Mutations in a minibinder against a Fionnbharthvirus immunity repressor

Target, the immunity repressor from Fionnbharthvirus (possibly one domain of it): MPMTDSQDAGRGLDTVLSYLARRRVTAKEIAEVLGISRSAYYQQRDEDRLITADNLIRAARGLGINEVDLLVRYGVVSQQSAIEYVEQLRQAQTGTPALEPRPERGDDELRHRPNTPPL

Starting binder, 76 residues: NPENKTPEEIEKEEILEELYYRGIRALRALGPDVDIAEILKADDIEDMLPLLIKYSKKHPELKELAKEMAEFIKAN

Structure prediction before any mutation:
Amino acid sequence: MPMTDSQDAGRGLDTVLSYLARRRVTAKEIAEVLGISRSAYYQQRDEDRLITADNLIRAARGLGINEVDLLVRYGVVSQQSAIEYVEQLRQAQTGTPALEPRPERGDDELRHRPNTPPL
Amino acid sequence: NPENKTPEEIEKEEILEELYYRGIRALRALGPDVDIAEILKADDIEDMLPLLIKYSKKHPELKELAKEMAEFIKAN
């Protein structure tokens, strides 16, 4: 997906959401998924307060878009941090939570039901 | 399928959305003279037009936008 460049970070939220949802997404629909009035949506946009983690997460969830993808596109979460978290989850499937994937513990499989809930 | 709108339908919707936004901005520019609760309740241009007409009696700069919005609604 070549849409991770700075060009996306400067685009309006309706444009980015329409691209990711593969359909036209209107300001009315965006306001609905954000849980605010249409006029409040425009006010936040005009005041450069629209791009927040809460708004991006709500928009992504309401439109069926991956919220990590959207957060990374707007620079709210770095791509490197997202990659590191995915790696931590993969290692936690072998039983050791996020801290260290070290085999010092004798590797006891019976202690990890390796279903780290994805998020 | 509603996702397969014609270019003309898409353009009409974009004009509608721009008129709505211009209405919001024009009413908010009135500052304390406008009741913000009325703005919050106006969900589309059919809700916005009566507000523009109401406030245009004291704020003539709104009359041109009200006229444009009314003509768009009438034509569509």

The site was a polar, highly charged surface. It included target R24 and T26 in a loop, A27 and K28 in the following helix, and a helical stretch carrying R38, S39, Y42, Q43, R45, D46 and E47. The starting binder met it mainly with its first helix. All structures and binding outcomes here were computed by a structure prediction model, and none was measured experimentally. Each mutant was compared with the parent, meaning the best design up to that point, and every mutation was in the binder.

Y21I replaced a first-helix tyrosine that lay against target Y42 and D46 and hydrogen bonded to D46. The mutant was inferior by the score, and the parent was kept. The model could not place the mutant on the target with confidence, so its contacts were unknown. Isoleucine has neither a ring nor a hydroxyl, and probably could not reproduce the tyrosine's interactions.

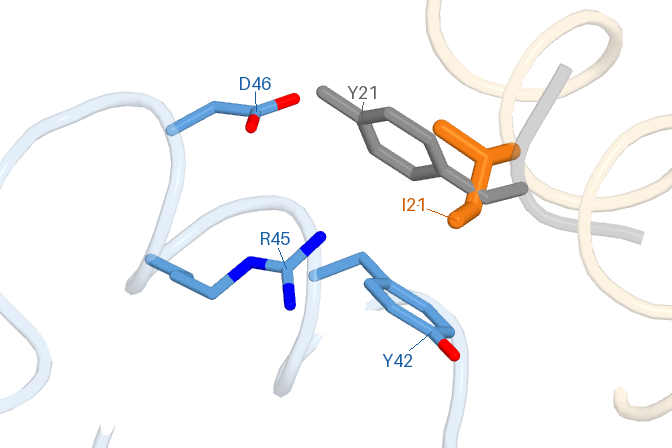
Y21I is shown with target Y42, R45 and D46, with the old side chain in gray, the new one in orange and target residues in blue. Each close-up shows one of several predicted models, with close polar atoms joined by dashes; the text follows the consensus of the predictions, so the two can differ.

E14D shortened a first-helix glutamate that formed a salt bridge with target R24. It was predicted to be neutral and was not carried forward. Aspartate made the same bridge, suggesting that either length could deliver the charge. Elsewhere, binder R28 lost its hydrogen bond to the backbone of target S39 at no evident cost.

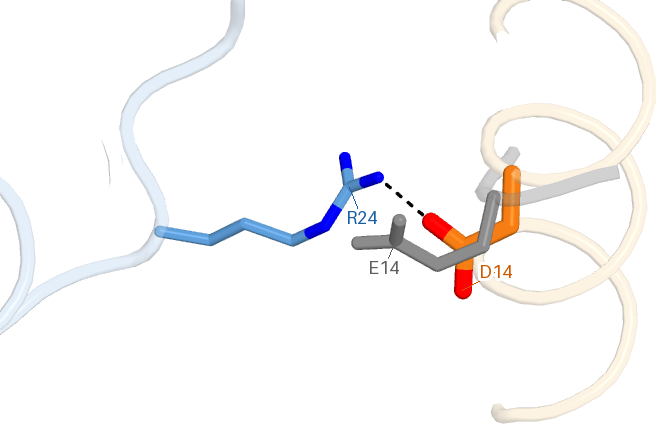
E14D is shown beside target R24.

E17F put phenylalanine in place of a first-helix glutamate that paired with target R38 and both touched and hydrogen bonded to target Y42. This mutant was far inferior by the score and was dropped. No reliable binding pose emerged. A nonpolar ring can supply neither the charge nor the hydrogen bond, which was the likely difficulty.

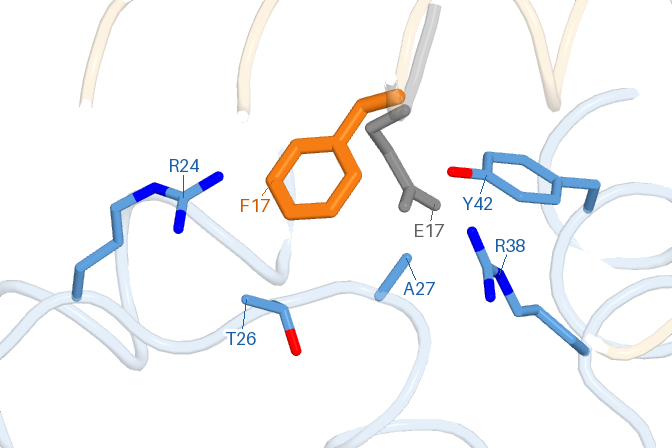
E17F is overlaid on the parent's pose, with target R24, T26, A27, R38 and Y42.

L16E changed a first-helix leucine that had no consistent contact with the target. The mutation was predicted to be beneficial, and the mutant became the parent. E16 formed a salt bridge with target R38, and the gain plausibly came from putting an acid within reach of that arginine. Neighboring binder E17 gained a hydrogen bond to the backbone of target A27 and stopped packing against target Y42. Binder K5 no longer sat near the like charge of target R24, and binder R28 lost its bond to the target S39 backbone.

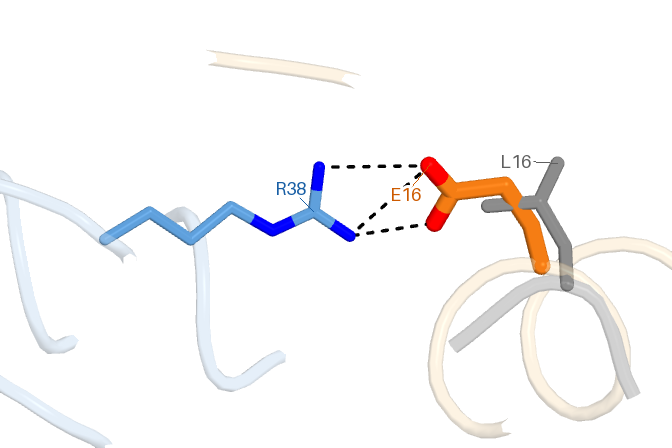
L16E is shown beside target R38.

Y21M substituted methionine for the tyrosine that contacted target Y42 and hydrogen bonded to target D46. It was predicted to be deleterious, so tyrosine stayed. Methionine still reached Y42 but lost D46, and binder R25 now lay near target R45, another positive charge. Nonpolar contact alone appeared insufficient at this position.

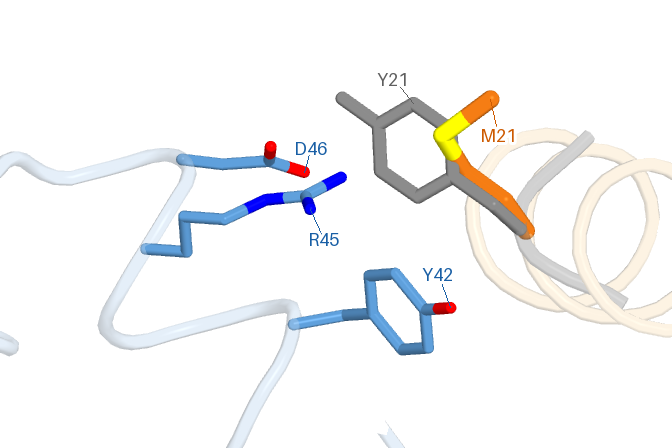
Y21M is shown with target Y42, R45 and D46.

E17Y and R28L were made together. In the parent, binder E17 paired with target R38 and hydrogen bonded to target Y42 and the backbone of target A27 and K28, while binder R28, farther along the first helix, rested against target Q43. The pair was predicted to be strongly deleterious and was discarded. The model found no dependable placement for it. The mutations could not be separated, although the result resembled E17F, where a ring also replaced the acid.

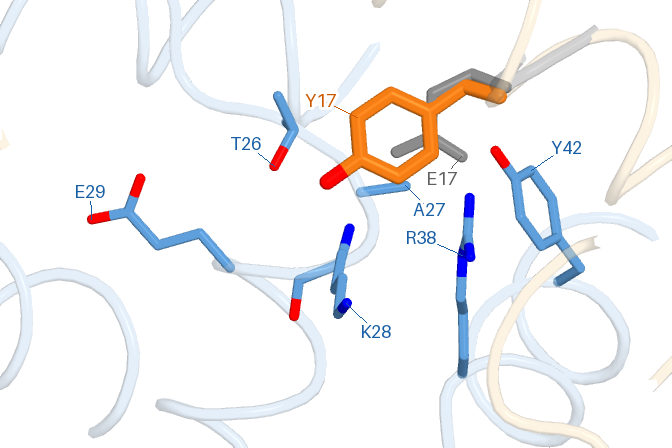
E17Y is overlaid on the parent's pose, with target T26, A27, K28, E29, R38 and Y42.

R28I, made alone, replaced the binder arginine that leaned on target Q43. By the score it was inferior, and the parent stood. Isoleucine made no lasting contact with the target, and a new salt bridge between binder R25 and target D46 did not compensate. The short, branched side chain probably could not span the distance to Q43.

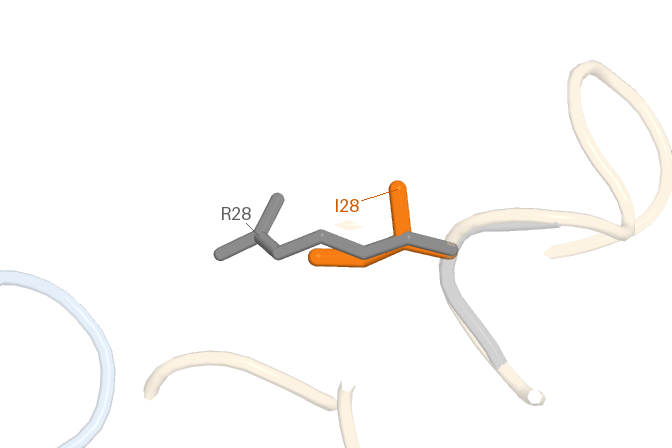
R28I is shown with the parent overlaid on the mutant's pose and no target residue near enough to draw.

Y20E placed an acid where a first-helix tyrosine had packed against target R38 and Y42 and hydrogen bonded to the backbone of target S39. The mutation was predicted to be deleterious and was not kept. Yet glutamate preserved the packing, paired with R38 and hydrogen bonded to Y42, while the backbones of binder L40 and A42 gained bonds to target S37 and S39, respectively. These contacts did not explain the result. One possibility was that partly burying a charge cost more than the new bonds returned.

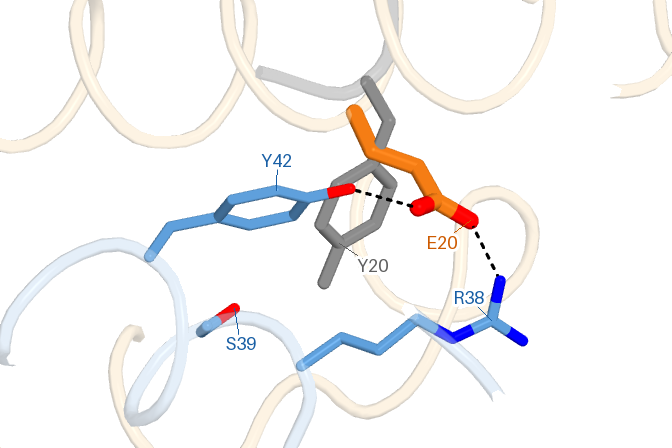
Y20E is shown with target R38, S39 and Y42.

E16W and R28T together replaced the glutamate paired with target R38 and the arginine lying against target Q43. The mutant was far inferior by the score and was set aside. Tryptophan found no stable contact, and threonine only grazed Q43. Binder E14 lost its bridge to target R24, binder K5 again approached that arginine, and binder E17 traded its bond to target A27 for packing against target Y42. Both mutations removed contacts, so both may have contributed.

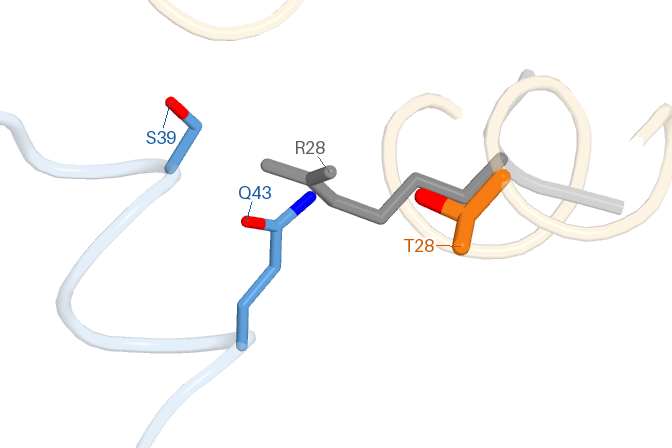
R28T is shown with target S39 and Q43.

I24Y and R25K altered adjacent first-helix residues, of which I24 touched target S39 and R25 only brushed target D46. This mutant was superior by the score and became the parent, with L16E retained. Y24 spread across target S39, Y42 and Q43 and hydrogen bonded to the Q43 backbone, while binder R28 gave up its own contact with Q43. K25 formed a salt bridge with target D46. The broader packing, the charge pair or both could have accounted for the gain, since neither mutation was tried alone.

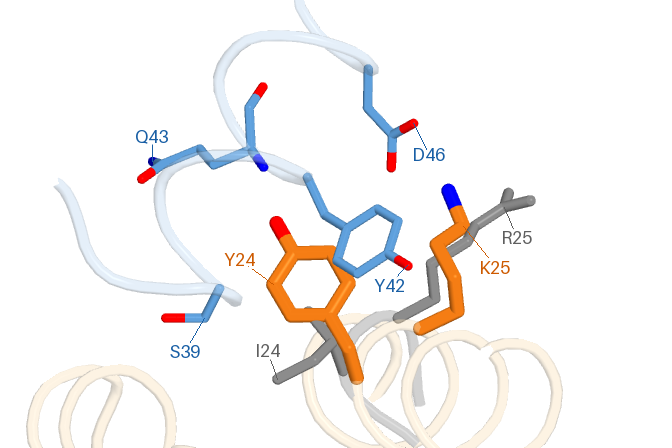
I24Y and R25K are shown with target S39, Y42, Q43 and D46.

Y21A cut back to a methyl group the tyrosine that sat against target Y42 and bonded to target D46. The change was predicted to be deleterious and was rejected. Alanine touched Y42 but not D46. Binder Y24 lost contact with target Q43, and binder E13 and E17 lost their bridges to target R24, although E17 picked up target R38 and the backbone of target K28. These scattered changes suggested that Y21 helped set the position of the whole helix.

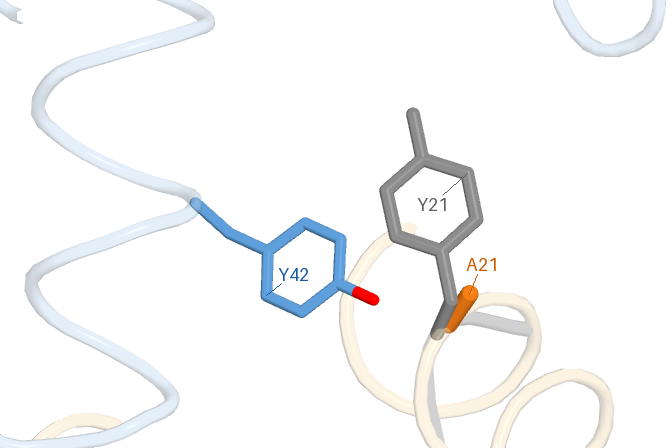
Y21A is shown with target Y42, with the parent overlaid on the mutant's pose.

P32D changed a proline in the loop after the first helix, which had no regular contact with the target. The mutant was level with the parent by the score and was not adopted. Aspartate found no partner either, as expected for a position away from the interface.

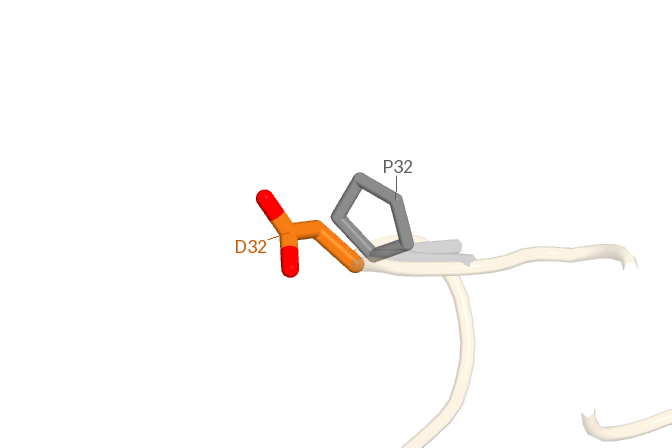
P32D is shown with no target residue near enough to draw.

E16I exchanged the glutamate that bridged to target R38 for isoleucine. It proved inferior by the score, and E16 remained. Isoleucine made only glancing contact with R38, and binder E13 lost its bridge to target R24. New contacts from binder E17 to the target K28 backbone and from binder Y20 to target S39 did not make up for this. Together with L16E, the result pointed to negative charge as the useful property here.

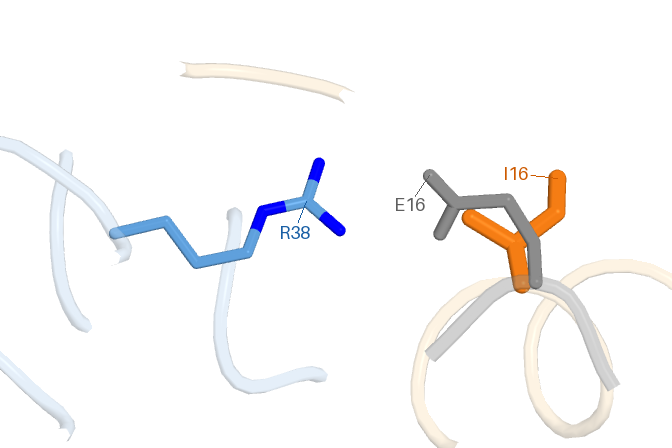
E16I is shown beside target R38.

Y21K put a positive charge in place of the tyrosine that packed against target Y42 and hydrogen bonded to target D46. It was predicted to be deleterious, leaving the parent unchanged. Lysine kept contact with Y42 but did not pair with D46, and instead lay near target R45, where repulsion was likely. As with alanine, binder E13 and E17 let go of target R24, and E17 engaged target R38.

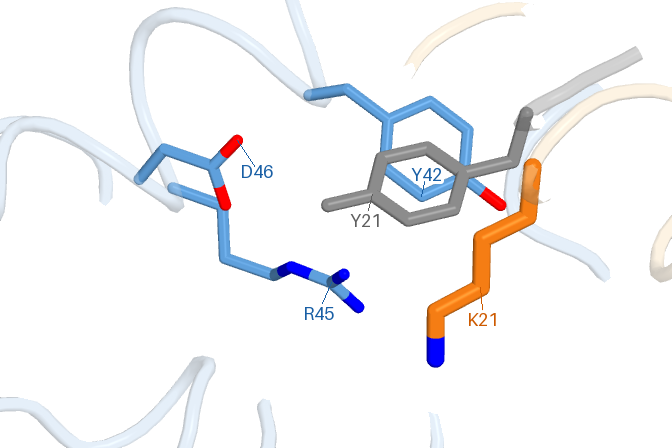
Y21K is shown with target Y42, R45 and D46.

E3D shortened an acid in the binder's N-terminal loop that had only marginal contact with target R23. The predicted effect was neutral, and E3 was retained. Aspartate did form a salt bridge with R23, but a pair so near the chain end was probably too mobile and exposed to add much.

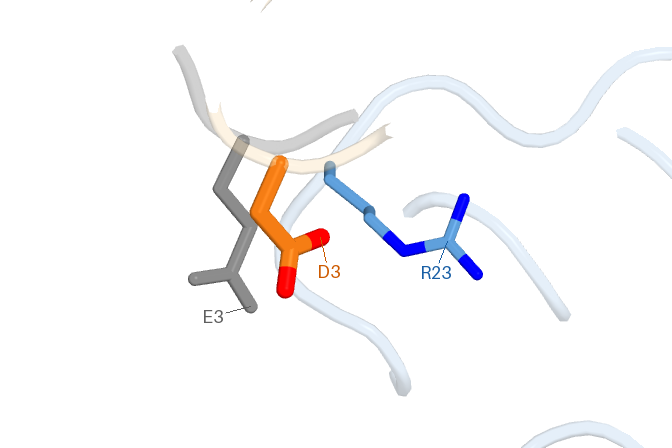
E3D is shown beside target R23.

D44E lengthened an acid in the loop after the binder's second helix, where it formed salt bridges with target K28 and R38. The score was essentially unchanged, and the parent was kept. Glutamate preserved those bridges, so either acid seemed adequate. Further bridges appeared from binder E3 to target R23 and from binder R28 to target E47, without apparent benefit.

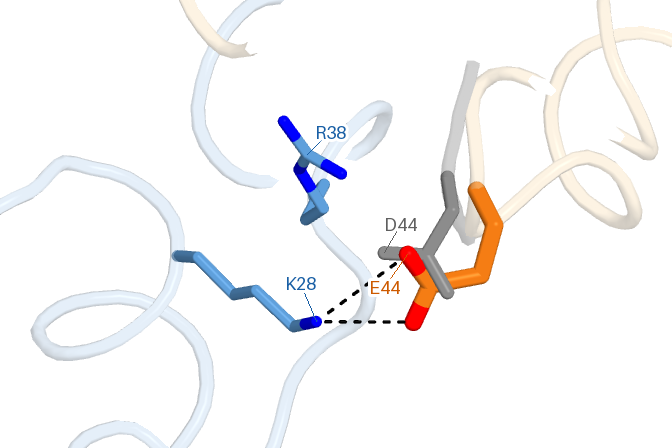
D44E is shown with target K28 and R38.

Y20M replaced the tyrosine that lay against target R38 and Y42 and hydrogen bonded to the target S39 backbone. The mutant was superior by the score and became the parent. Methionine kept the packing without the hydrogen bond. Binder E17 gained a hydrogen bond to target T26, binder R28 paired with target E47, and the binder L40 backbone bonded to target S37, while binder Y24 lost its bond to the target Q43 backbone. A flexible, uncharged side chain may have let the surfaces settle together better than tyrosine did, without the burial cost suspected for glutamate.

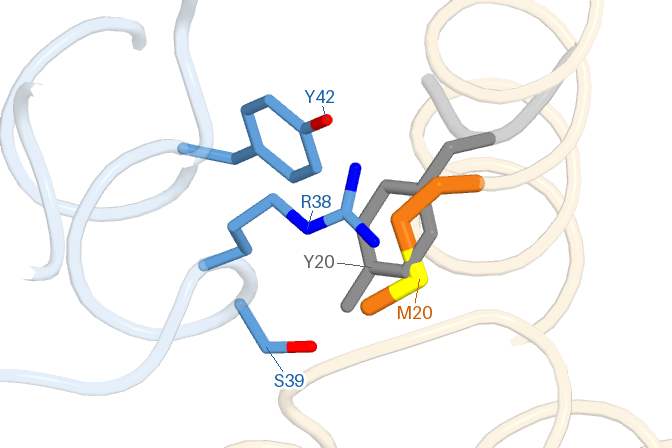
Y20M is shown with target R38, S39 and Y42.

The best design overall carried L16E, Y20M, I24Y and R25K. It was far superior to the starting binder by the score, and its interface was predicted with confidence.

Final binder: NPENKTPEEIEKEEIEEELMYRGYKALRALGPDVDIAEILKADDIEDMLPLLIKYSKKHPELKELAKEMAEFIKAN

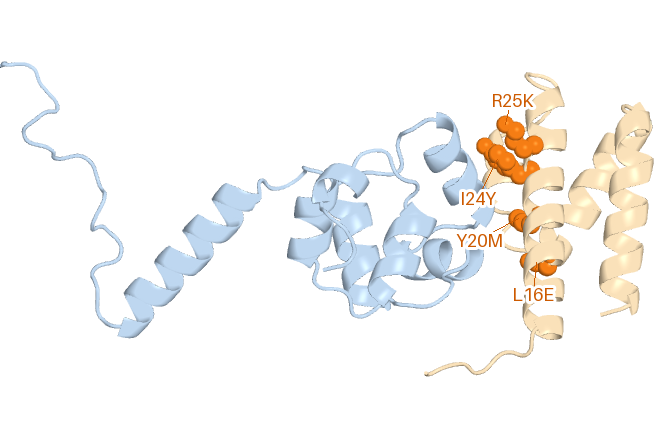
The final complex is shown with the target in pale blue, the binder in pale orange and the side chains that differ from the start as orange spheres.

The predictions favored a binder helix that presented acids to the target's arginines, with E13 and E17 facing target R24 and E16 facing target R38. E17 also hydrogen bonded to target T26 and the A27 backbone. Around target Y42 they favored uncharged packing residues: methionine at binder position 20, and at 21 a tyrosine, the only residue tried there that was seen to bond to target D46. Binder Y24 and K25 were favored as a pair, covering target S39, Y42 and Q43 and bridging to D46, and the long binder R28 reached target E47. Binder I39, L40, A42 and D43 held target S37 to S39, largely through backbone hydrogen bonds, and were not varied.

The predictions disfavored an aromatic ring at binder position 17, nonpolar residues at 16, an acid at 20, every tested replacement of Y21, and a short, branched side chain at 28. Swapping one acid for the other at binder positions 3, 14 and 44 made little difference, as did P32D. An added salt bridge was not in itself a sign of better predicted binding.